# A nanobody at the edge of a LexA strand

Let us start with a lysine. It sits near the end of a helix in our target, the LexA repressor, and the starting nanobody meets it in different ways: nonpolar side chains gather against it, while an arginine hydrogen-bonds to its backbone. Next to that helix runs a strand with an exposed edge, and together they form our site.

Here is the target sequence: MVKKKDEIYHFIIAYMKENLISPTVREICDGVGLKSTSSVYSHLKTLQKQNLITMREGEPRTIRPVGYEIVRIPDETE

And here is the starting nanobody: QVQLQESGGGLVQAGGSLRLSCAASGSVFYFNRAGWYRQAPGKQREFVAISQGGMALVAGSVKGRFTISRDNAKNTVYLQMNSLEPEDTAVYYCNVKLAGEDYWGQGTQVTVSA

This is the structural model for those sequences.
Amino acid sequence: MVKKKDEIYHFIIAYMKENLISPTVREICDGVGLKSTSSVYSHLKTLQKQNLITMREGEPRTIRPVGYEIVRIPDETE
Amino acid sequence: QVQLQESGGGLVQAGGSLRLSCAASGSVFYFNRAGWYRQAPGKQREFVAISQGGMALVAGSVKGRFTISRDNAKNTVYLQMNSLEPEDTAVYYCNVKLAGEDYWGQGTQVTVSA
């Protein structure tokens, strides 16, 4: 049985692989079929306590799953 | 149809470096998500790095050691692999997502000896 927090965790990873940017709480809410961002945020706090994600509260697009890094690629001459 | 050709794999000692290249038969990398996955024997294929639009997502296990880059004029995506460890031994696959579909190369073997 997949718990909602695990569904949220996997959504974040999939979103980042597709878009190369962290999802907002609203985008997560829409993506996992929850009506309330408060519910999503509660699950995010649980994931944070479990060291599965990091985030800065109140700052959009700062959610990062542990083990995944978004980096800027500088202009490269190849 | 898109054809992807990986190159640059081989045998290297631990601590060494390799640069993988993936050339495409068309101008597919300019606007499209492209990257690298790997599969070790007996394991599931795992994410290594992908890039699009000046940004990349990189697996934490290779952060600081592997760098993804691309040369859009040459229609090529690269994976620079430094400080290689035996655990990096795998077949490395190039991937591009074009029009909602994933395309894969045939893979190139990377073997890191202790």

Residues are numbered sequentially along each chain, without an antibody numbering scheme. Every structure and outcome we discuss comes from computation, and none has been measured.

In the starting model, the nanobody's CDR2 lies alongside the target strand. Binder residues Gly54, Ala56, Val58 and, just into the framework, Gly60 make backbone-to-backbone hydrogen bonds with target Ile73, Val71, Glu69 and Gly67, respectively. Binder Leu57 sits between strand and helix, while framework Phe47 rests against target Lys17, our lysine, and Tyr68. Binder Arg33 and Lys97 form salt bridges with target Glu18, and binder Lys63 does the same with target Glu69.

Each trial mutates the best design so far, which we call the baseline, and is judged against it.

## The helix end and its neighbours

Trial 1 combines R33F, S51H, A56S and V58I, and computed binding goes down. In the baseline, Arg33 of CDR1 pairs with target Glu18 and bonds to the backbone of target Lys17, neither of which a phenylalanine side chain can do. Serine also brings a hydroxyl to where Ala56 meets the nonpolar target Ile73. Either might matter, but the variant has no reliable pose, so we cannot assign blame. We keep the starting design.

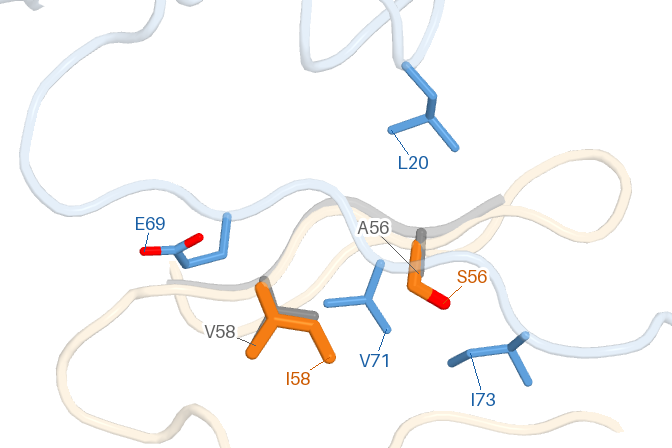
Binder mutations A56S and V58I near target Leu20, Glu69, Val71 and Ile73, with old side chains gray, new ones orange and target residues blue. Each close-up shows one of several predicted models, with close polar atoms joined by dashes; the description keeps to bonds found in a majority of the models.

Trial 2, with R33K, Q52W, G54M and V58I, underperforms in silico. Lysine keeps the charge at binder position 33, but a bulky tryptophan replaces the glutamine lying against target Leu20, and methionine adds a side chain where glycine pairs with target Ile73. Crowding is possible, though the complex is too uncertain to show it.

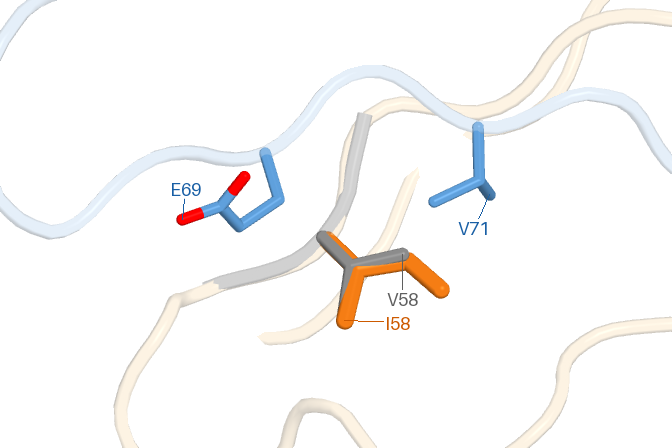
Binder mutation V58I beside target Glu69 and Val71.

Trial 3 makes R33H alone, which is predicted to boost binding greatly. The arginine's salt bridge to target Glu18 and its bond to the Lys17 backbone disappear. Histidine instead lies against Glu18 and hydrogen-bonds to that residue's backbone, while binder Ile50 loses touch with target Leu20. We can infer that a compact ring able to hydrogen-bond suits this helix end better than a long, flexible cation. An exposed salt bridge often contributes little, because water solvates the separate charges well. His33 joins the baseline.

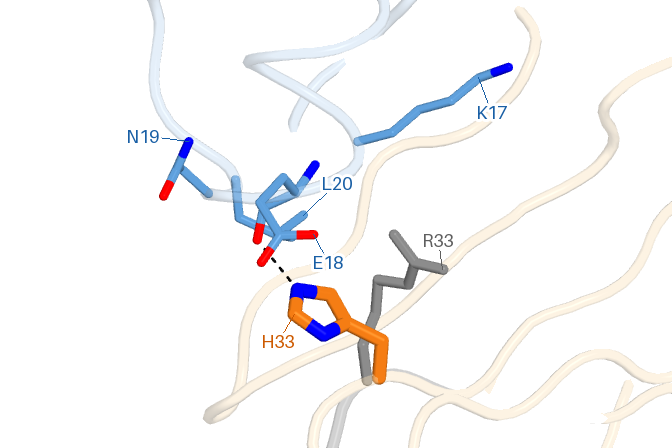
Binder mutation R33H with target Lys17, Glu18, Asn19 and Leu20.

## CDR2 along the strand edge

In trial 4 the mutation is A56V, and computed binding falls sharply. Binder Ala56 pairs its backbone with target Val71 and sets its methyl group against target Ile73. Valine usually suits strands, yet this variant cannot be placed with confidence. Branching next to the backbone may be awkward in these surroundings, but we have no new contacts to confirm that.

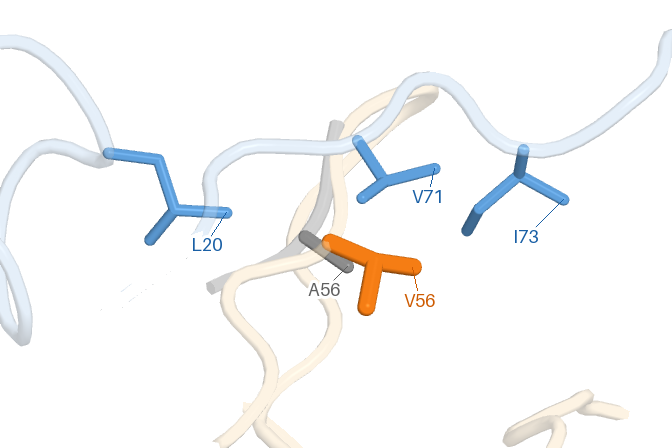
Binder mutation A56V near target Leu20, Val71 and Ile73.

Trial 5, M55S, is predicted to diminish binding. Binder Met55 stretches across target Leu20, Val71 and Arg72, whereas serine reaches only Leu20. The likely cost is lost packing: methionine is long enough to cover both the loop after the helix and the strand, and serine is not. Methionine stays.

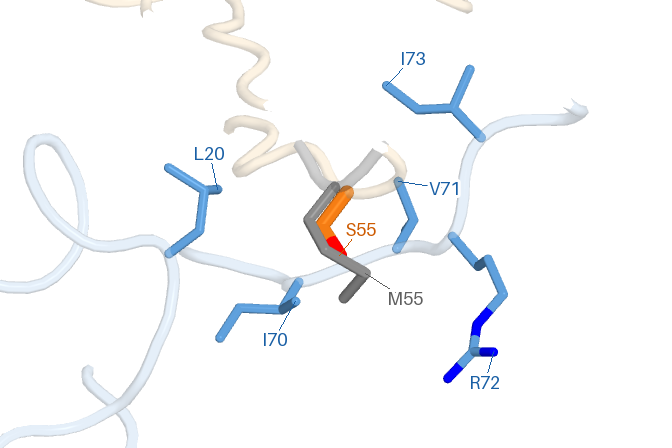
Binder mutation M55S among target Leu20, Ile70, Val71, Arg72 and Ile73.

Trial 6 brings I50R, G54R, M55Q and L57V together and comes out far behind in the prediction. In the baseline, binder Ile50 leans on target Lys17, and Leu57 nestles among target Met16, Lys17, Tyr68 and Ile70. The mutations add positive charge near that lysine, shorten the leucine and make position 55 more polar. No dependable pose emerges, so these remain suspects as a group.

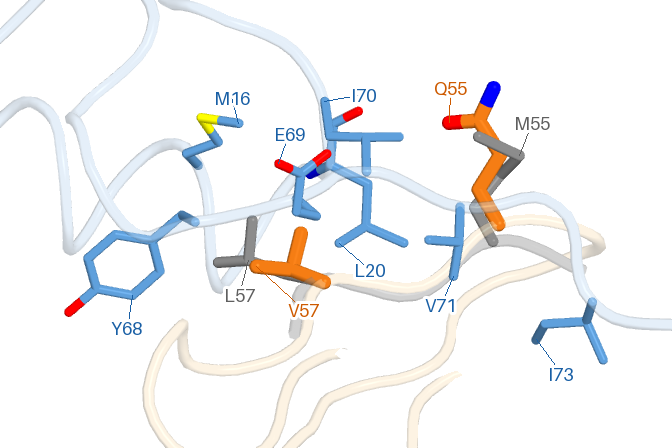
Binder mutations L57V and M55Q with target Met16, Leu20, Tyr68, Ile70 and Val71.

With H33R, Q52K, A56V and V58I, trial 7 underperforms the baseline in silico. The restored arginine regains its salt bridge to target Glu18 but lacks histidine's backbone bond. Binder Lys52 still touches target Leu20, and Ile58 adds packing against target Glu69. Notice that binder Val56 keeps the alanine's contacts with target Val71 and Ile73, so valine can be accommodated in some settings. Giving up His33 is a plausible cost, given trial 3, though it is not isolated here.

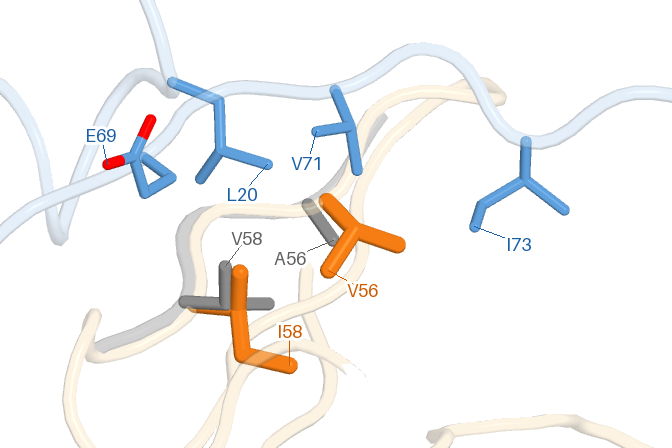
Binder mutations A56V and V58I beside target Leu20, Glu69, Val71 and Ile73.

Trial 8 uses H33R, G54N, A56I and V58I, a set predicted to destabilize the complex severely. Binder Arg33 resumes its original contacts with target Lys17 and Glu18. Binder Asn54, Ile56 and Ile58 all preserve the backbone pairing, and Ile58 again rests on target Glu69. Apart from the histidine's removal, the contacts offer little explanation for so large a drop. Intact strand pairing evidently does not guarantee a favorable prediction.

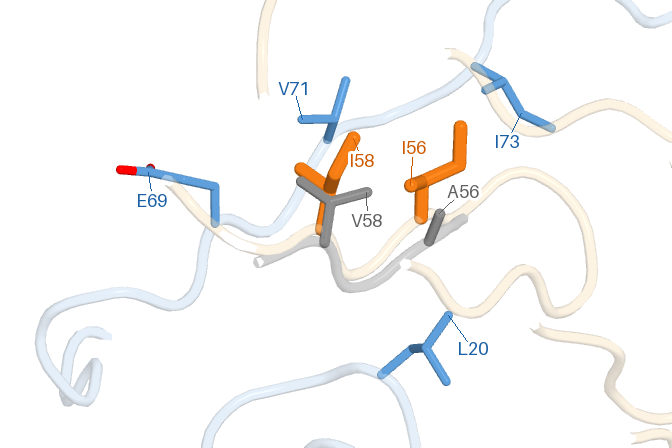
Binder mutations A56I and V58I alongside target Leu20, Glu69, Val71 and Ile73.

## Between helix and strand

Our baseline is still the starting design plus R33H. Trial 9 adds I50K, and computed binding drops steeply. Binder Ile50 offers a nonpolar surface to target Lys17, whose side chain is hydrocarbon up to its charged tip. A lysine in its place would exchange that compact surface for a flexible chain carrying a like charge. Repulsion and poorer packing are reasonable inferences, although the variant yields no trustworthy structure.

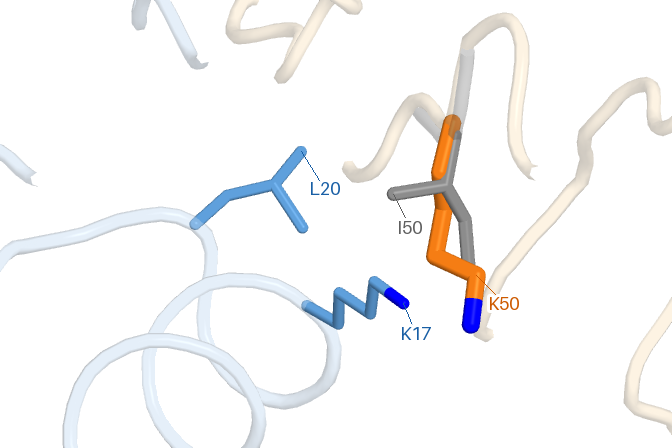
Binder mutation I50K near target Lys17 and Leu20.

Trial 10 introduces I50F, S51V, M55F and L57F, and it underperforms by a wide margin in silico. Binder Ser51 only grazes target Ile73, but Ile50, Met55 and Leu57 cover much of the surface from target Lys17 across to the strand. Turning them all into rigid rings keeps them hydrophobic while changing their shape. They may not fit together, but the binder's position is too uncertain to tell.

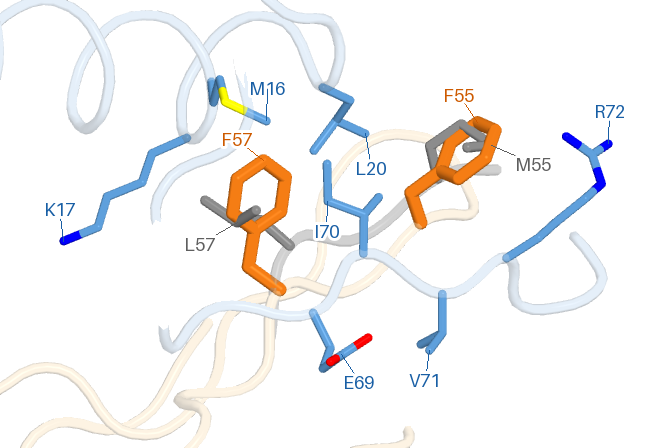
Binder mutations L57F and M55F with target Met16, Lys17, Leu20, Ile70 and Arg72.

For trial 11 we have S51E, A56S, L57A and A59P, predicted to diminish binding greatly. Alanine removes most of the side chain that binder Leu57 presents to target Met16, Lys17, Tyr68 and Ile70. Binder Ala59 merely brushes target Gly67, but proline there would constrain the backbone between residues that pair with the target. Both are plausible harms, and without a credible pose we cannot check either.

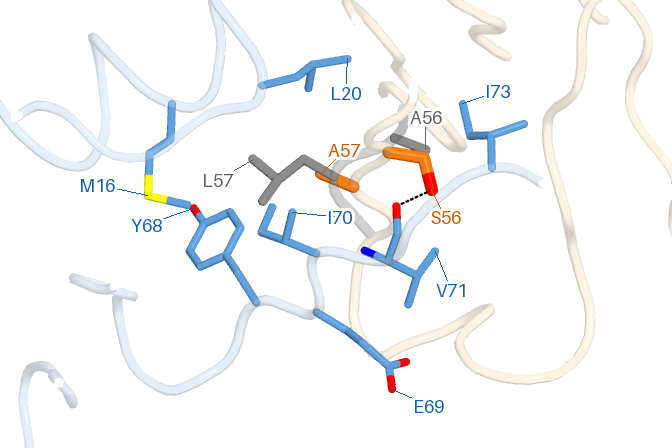
Binder mutations A56S and L57A near target Met16, Leu20, Tyr68, Ile70, Val71 and Ile73.

Trial 12 carries H33Y, G54V, A56D and L57W, and the prediction puts it far behind. It replaces the histidine at target Glu18, sets a negative charge where alanine meets target Ile73, and puts the largest side chain into the binder leucine's space. Burying a carboxylate is generally expensive, as is overfilling a hollow. The model settles on no convincing arrangement, so the cause stays open.

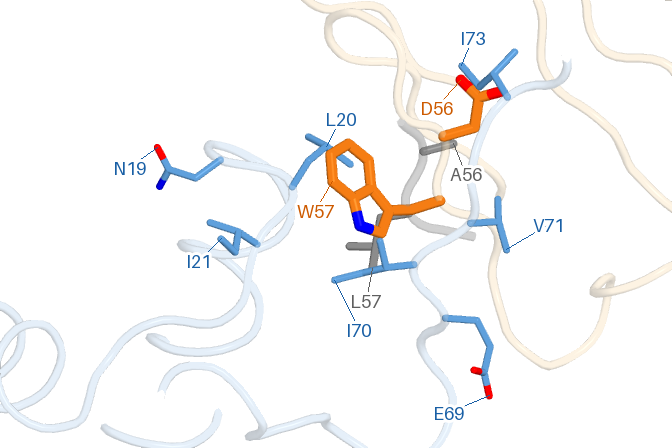
Binder mutations L57W and A56D, laid onto the earlier design's pose, with target Asn19, Leu20, Ile21, Ile70, Val71 and Ile73.

In trial 13, I50T, G54S, V58Y and K97R send computed binding far down. Threonine offers target Lys17 less nonpolar surface than Ile50 does. Binder positions 54 and 58, which pair with the target backbone, both grow, while arginine retains the charge that Lys97 directs at target Glu18. We get no reliable complex and cannot separate these effects.

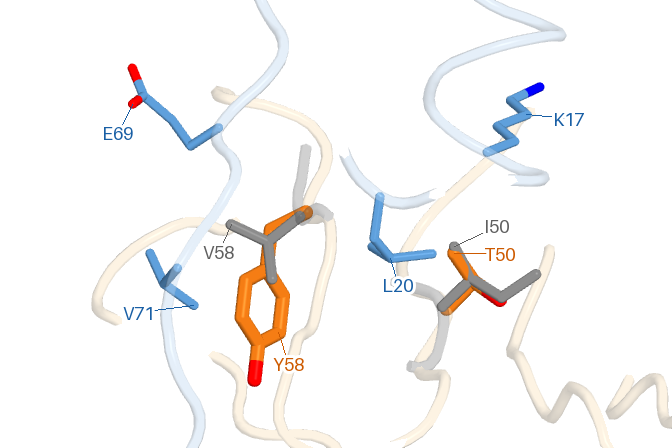
Binder mutations V58Y and I50T with target Lys17, Leu20, Glu69 and Val71.

Trial 14 is the single mutation L57F, predicted to destabilize the complex strongly. The ring keeps leucine's contacts with target Met16, Lys17 and Tyr68 and reaches new ones at Ile13 and Pro65, but it loses Ile70. So touching more of the target need not help. The phenylalanine seems to sit differently, perhaps at the expense of a close fit against the strand.

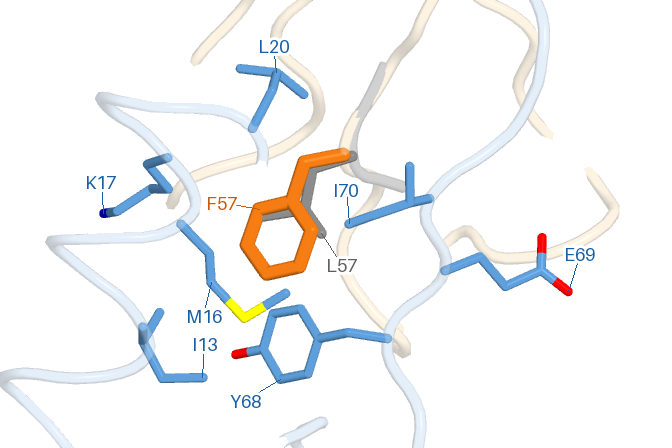
Binder mutation L57F among target Ile13, Met16, Lys17, Leu20, Tyr68 and Ile70.

Trial 15 tries L57I, and computed binding goes down a long way. Isoleucine holds on to target Met16, Tyr68 and Ile70 and picks up Leu20, but lets go of Lys17. It has the same atoms as leucine, with the branch one carbon nearer the backbone. Together with trial 14, this suggests that shape matters here: leucine reaches both Lys17 on the target helix and Ile70 on the strand, and each substitute gives up one of them.

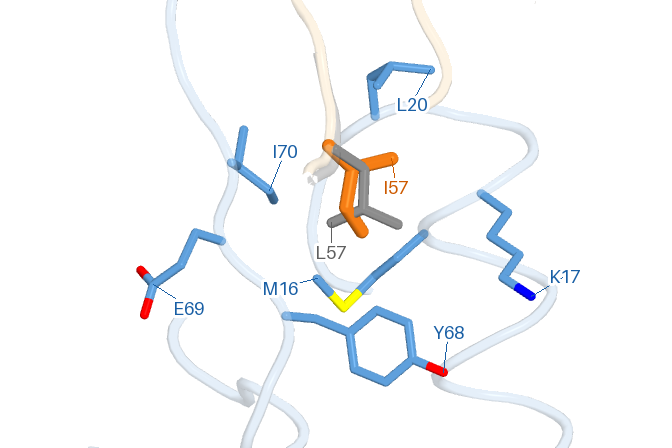
Binder mutation L57I among target Met16, Lys17, Leu20, Tyr68 and Ile70.

## The paired strands and nearby loops

Trial 16 combines Q52K, G54N, A56L and V58I, and it comes out ahead in the prediction. Binder Lys52 stays against target Leu20 and adds a hydrogen bond to the Glu18 backbone. Binder His33 shifts its own bond from that backbone to that of target Lys17, and binder Lys97 loses its salt bridge. Along the strand the pairing survives, including at binder Asn54, while Leu56 gains packing on target Val71 and Ile58 on target Glu69.

The end of a helix exposes carbonyl oxygens, which may welcome the lysine's positive tip, and the larger aliphatic groups probably cover the strand better. Still, no single mutation earns the credit, and Q52K, G54N and V58I have each appeared in losing combinations. All four mutations join His33 in the new baseline.

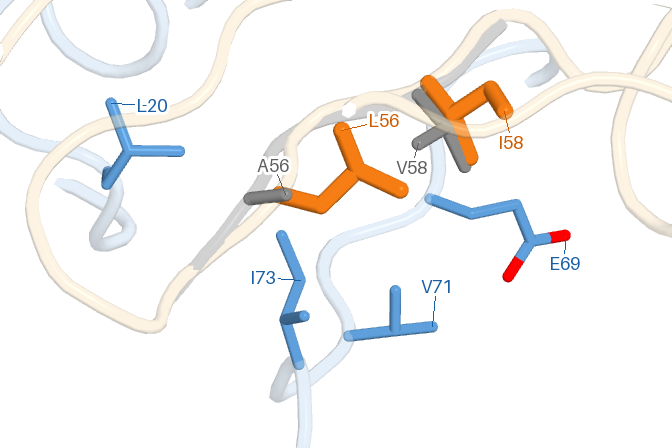
Binder mutations A56L and V58I beside target Leu20, Glu69, Val71 and Ile73.

Trial 17 makes L98A in CDR3, and computed binding goes down. Neither leucine nor alanine here has a lasting contact with the target. Elsewhere, binder His33 switches its backbone bond from target Lys17 back to Glu18, and binder Lys97 recovers its salt bridge. Leu98 may help position the neighbouring loops, but direct contacts do not explain the result. We keep the leucine.

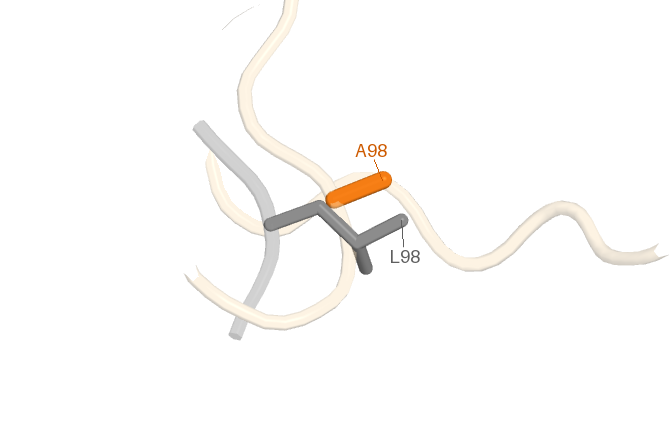
Binder mutation L98A, with no target residue close enough to be drawn.

Trial 18, L57Y, is predicted to diminish binding drastically. Tyrosine would have to fit both a ring and a hydroxyl into the space that leucine occupies among target Met16, Lys17, Tyr68 and Ile70. The variant has no well-defined pose, but a shape mismatch would agree with the other substitutions at this position.

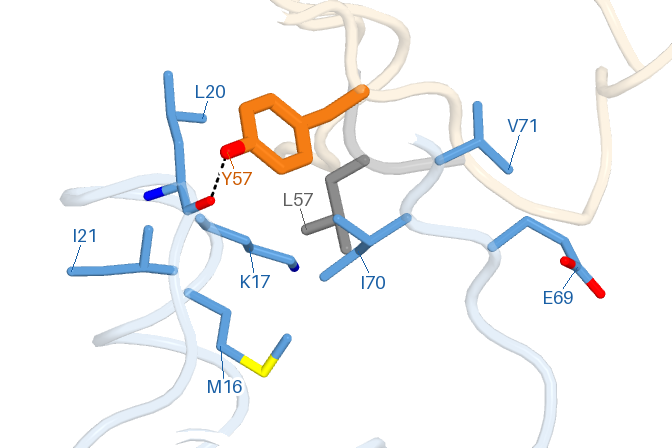
Binder mutation L57Y near target Met16, Lys17, Leu20, Ile21 and Ile70.

Trial 19 applies S51Y, N54I, L56V and L57F, and it heavily underperforms in silico. Binder Tyr51 and Ile54 gain packing against target Ile73, framework Thr67 now touches target Pro74, and Val56 keeps the contacts of the leucine it replaces. Binder Phe57, however, again reaches target Pro65 and loses Ile70. Because L57F is costly on its own in trial 14, it is our leading suspect, though the others may contribute. The baseline stands.

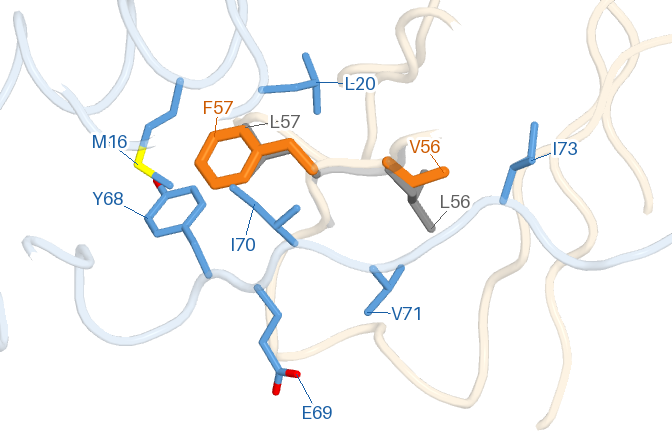
Binder mutations L57F and L56V with target Met16, Leu20, Tyr68, Ile70, Val71 and Ile73.

## The whole interface

The best design is the one from trial 16, carrying R33H, Q52K, G54N, A56L and V58I. It comes out far ahead of the starting nanobody in the prediction, and its interface is modelled with confidence.

Here is its sequence: QVQLQESGGGLVQAGGSLRLSCAASGSVFYFNHAGWYRQAPGKQREFVAISKGNMLLIAGSVKGRFTISRDNAKNTVYLQMNSLEPEDTAVYYCNVKLAGEDYWGQGTQVTVSA

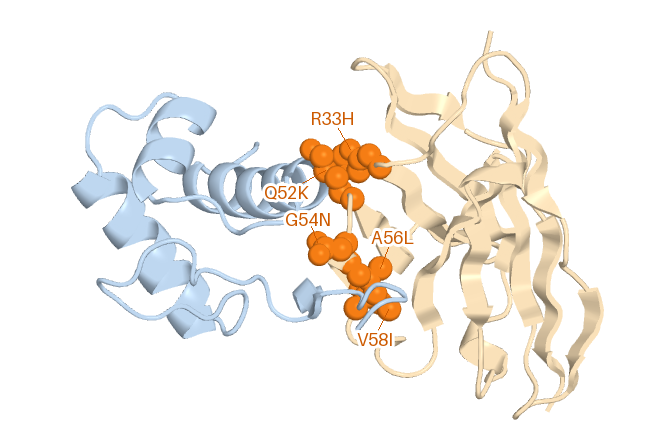
The whole final complex, with the target pale blue, the binder pale orange and the side chains that differ from the start as orange spheres.

So what does this target want from a binder? The predictions favor a strand laid against its own, with binder positions 54, 56, 58 and 60 pairing with the backbone of target Ile73, Val71, Glu69 and Gly67. They favor leucine specifically at binder position 57, spanning helix and strand, with nonpolar Ile50 against target Lys17 and the long Met55 across target Leu20 and Arg72. Framework Phe47 and Lys63 complete the surface, though neither is varied in these trials.

At the helix end, the predictions favor histidine over arginine at binder position 33, the clearest gain from a single mutation. Binder Lys52, Asn54, Leu56 and Ile58 are favored as a set, supplying a hydrogen bond to the helix backbone and broader aliphatic cover for the strand. Leu98 is worth keeping despite its lack of steady target contact.

On the binder, the predictions argue against rings or altered branching at 57, lysine at 50, a short polar side chain at 55, and valine as a lone replacement for alanine at 56. Nor do they reward salt bridges to target Glu18, or extra contacts, for their own sake. They favor hydrogen-bond donors at the end of the helix and nonpolar side chains shaped to fit between that helix and the strand.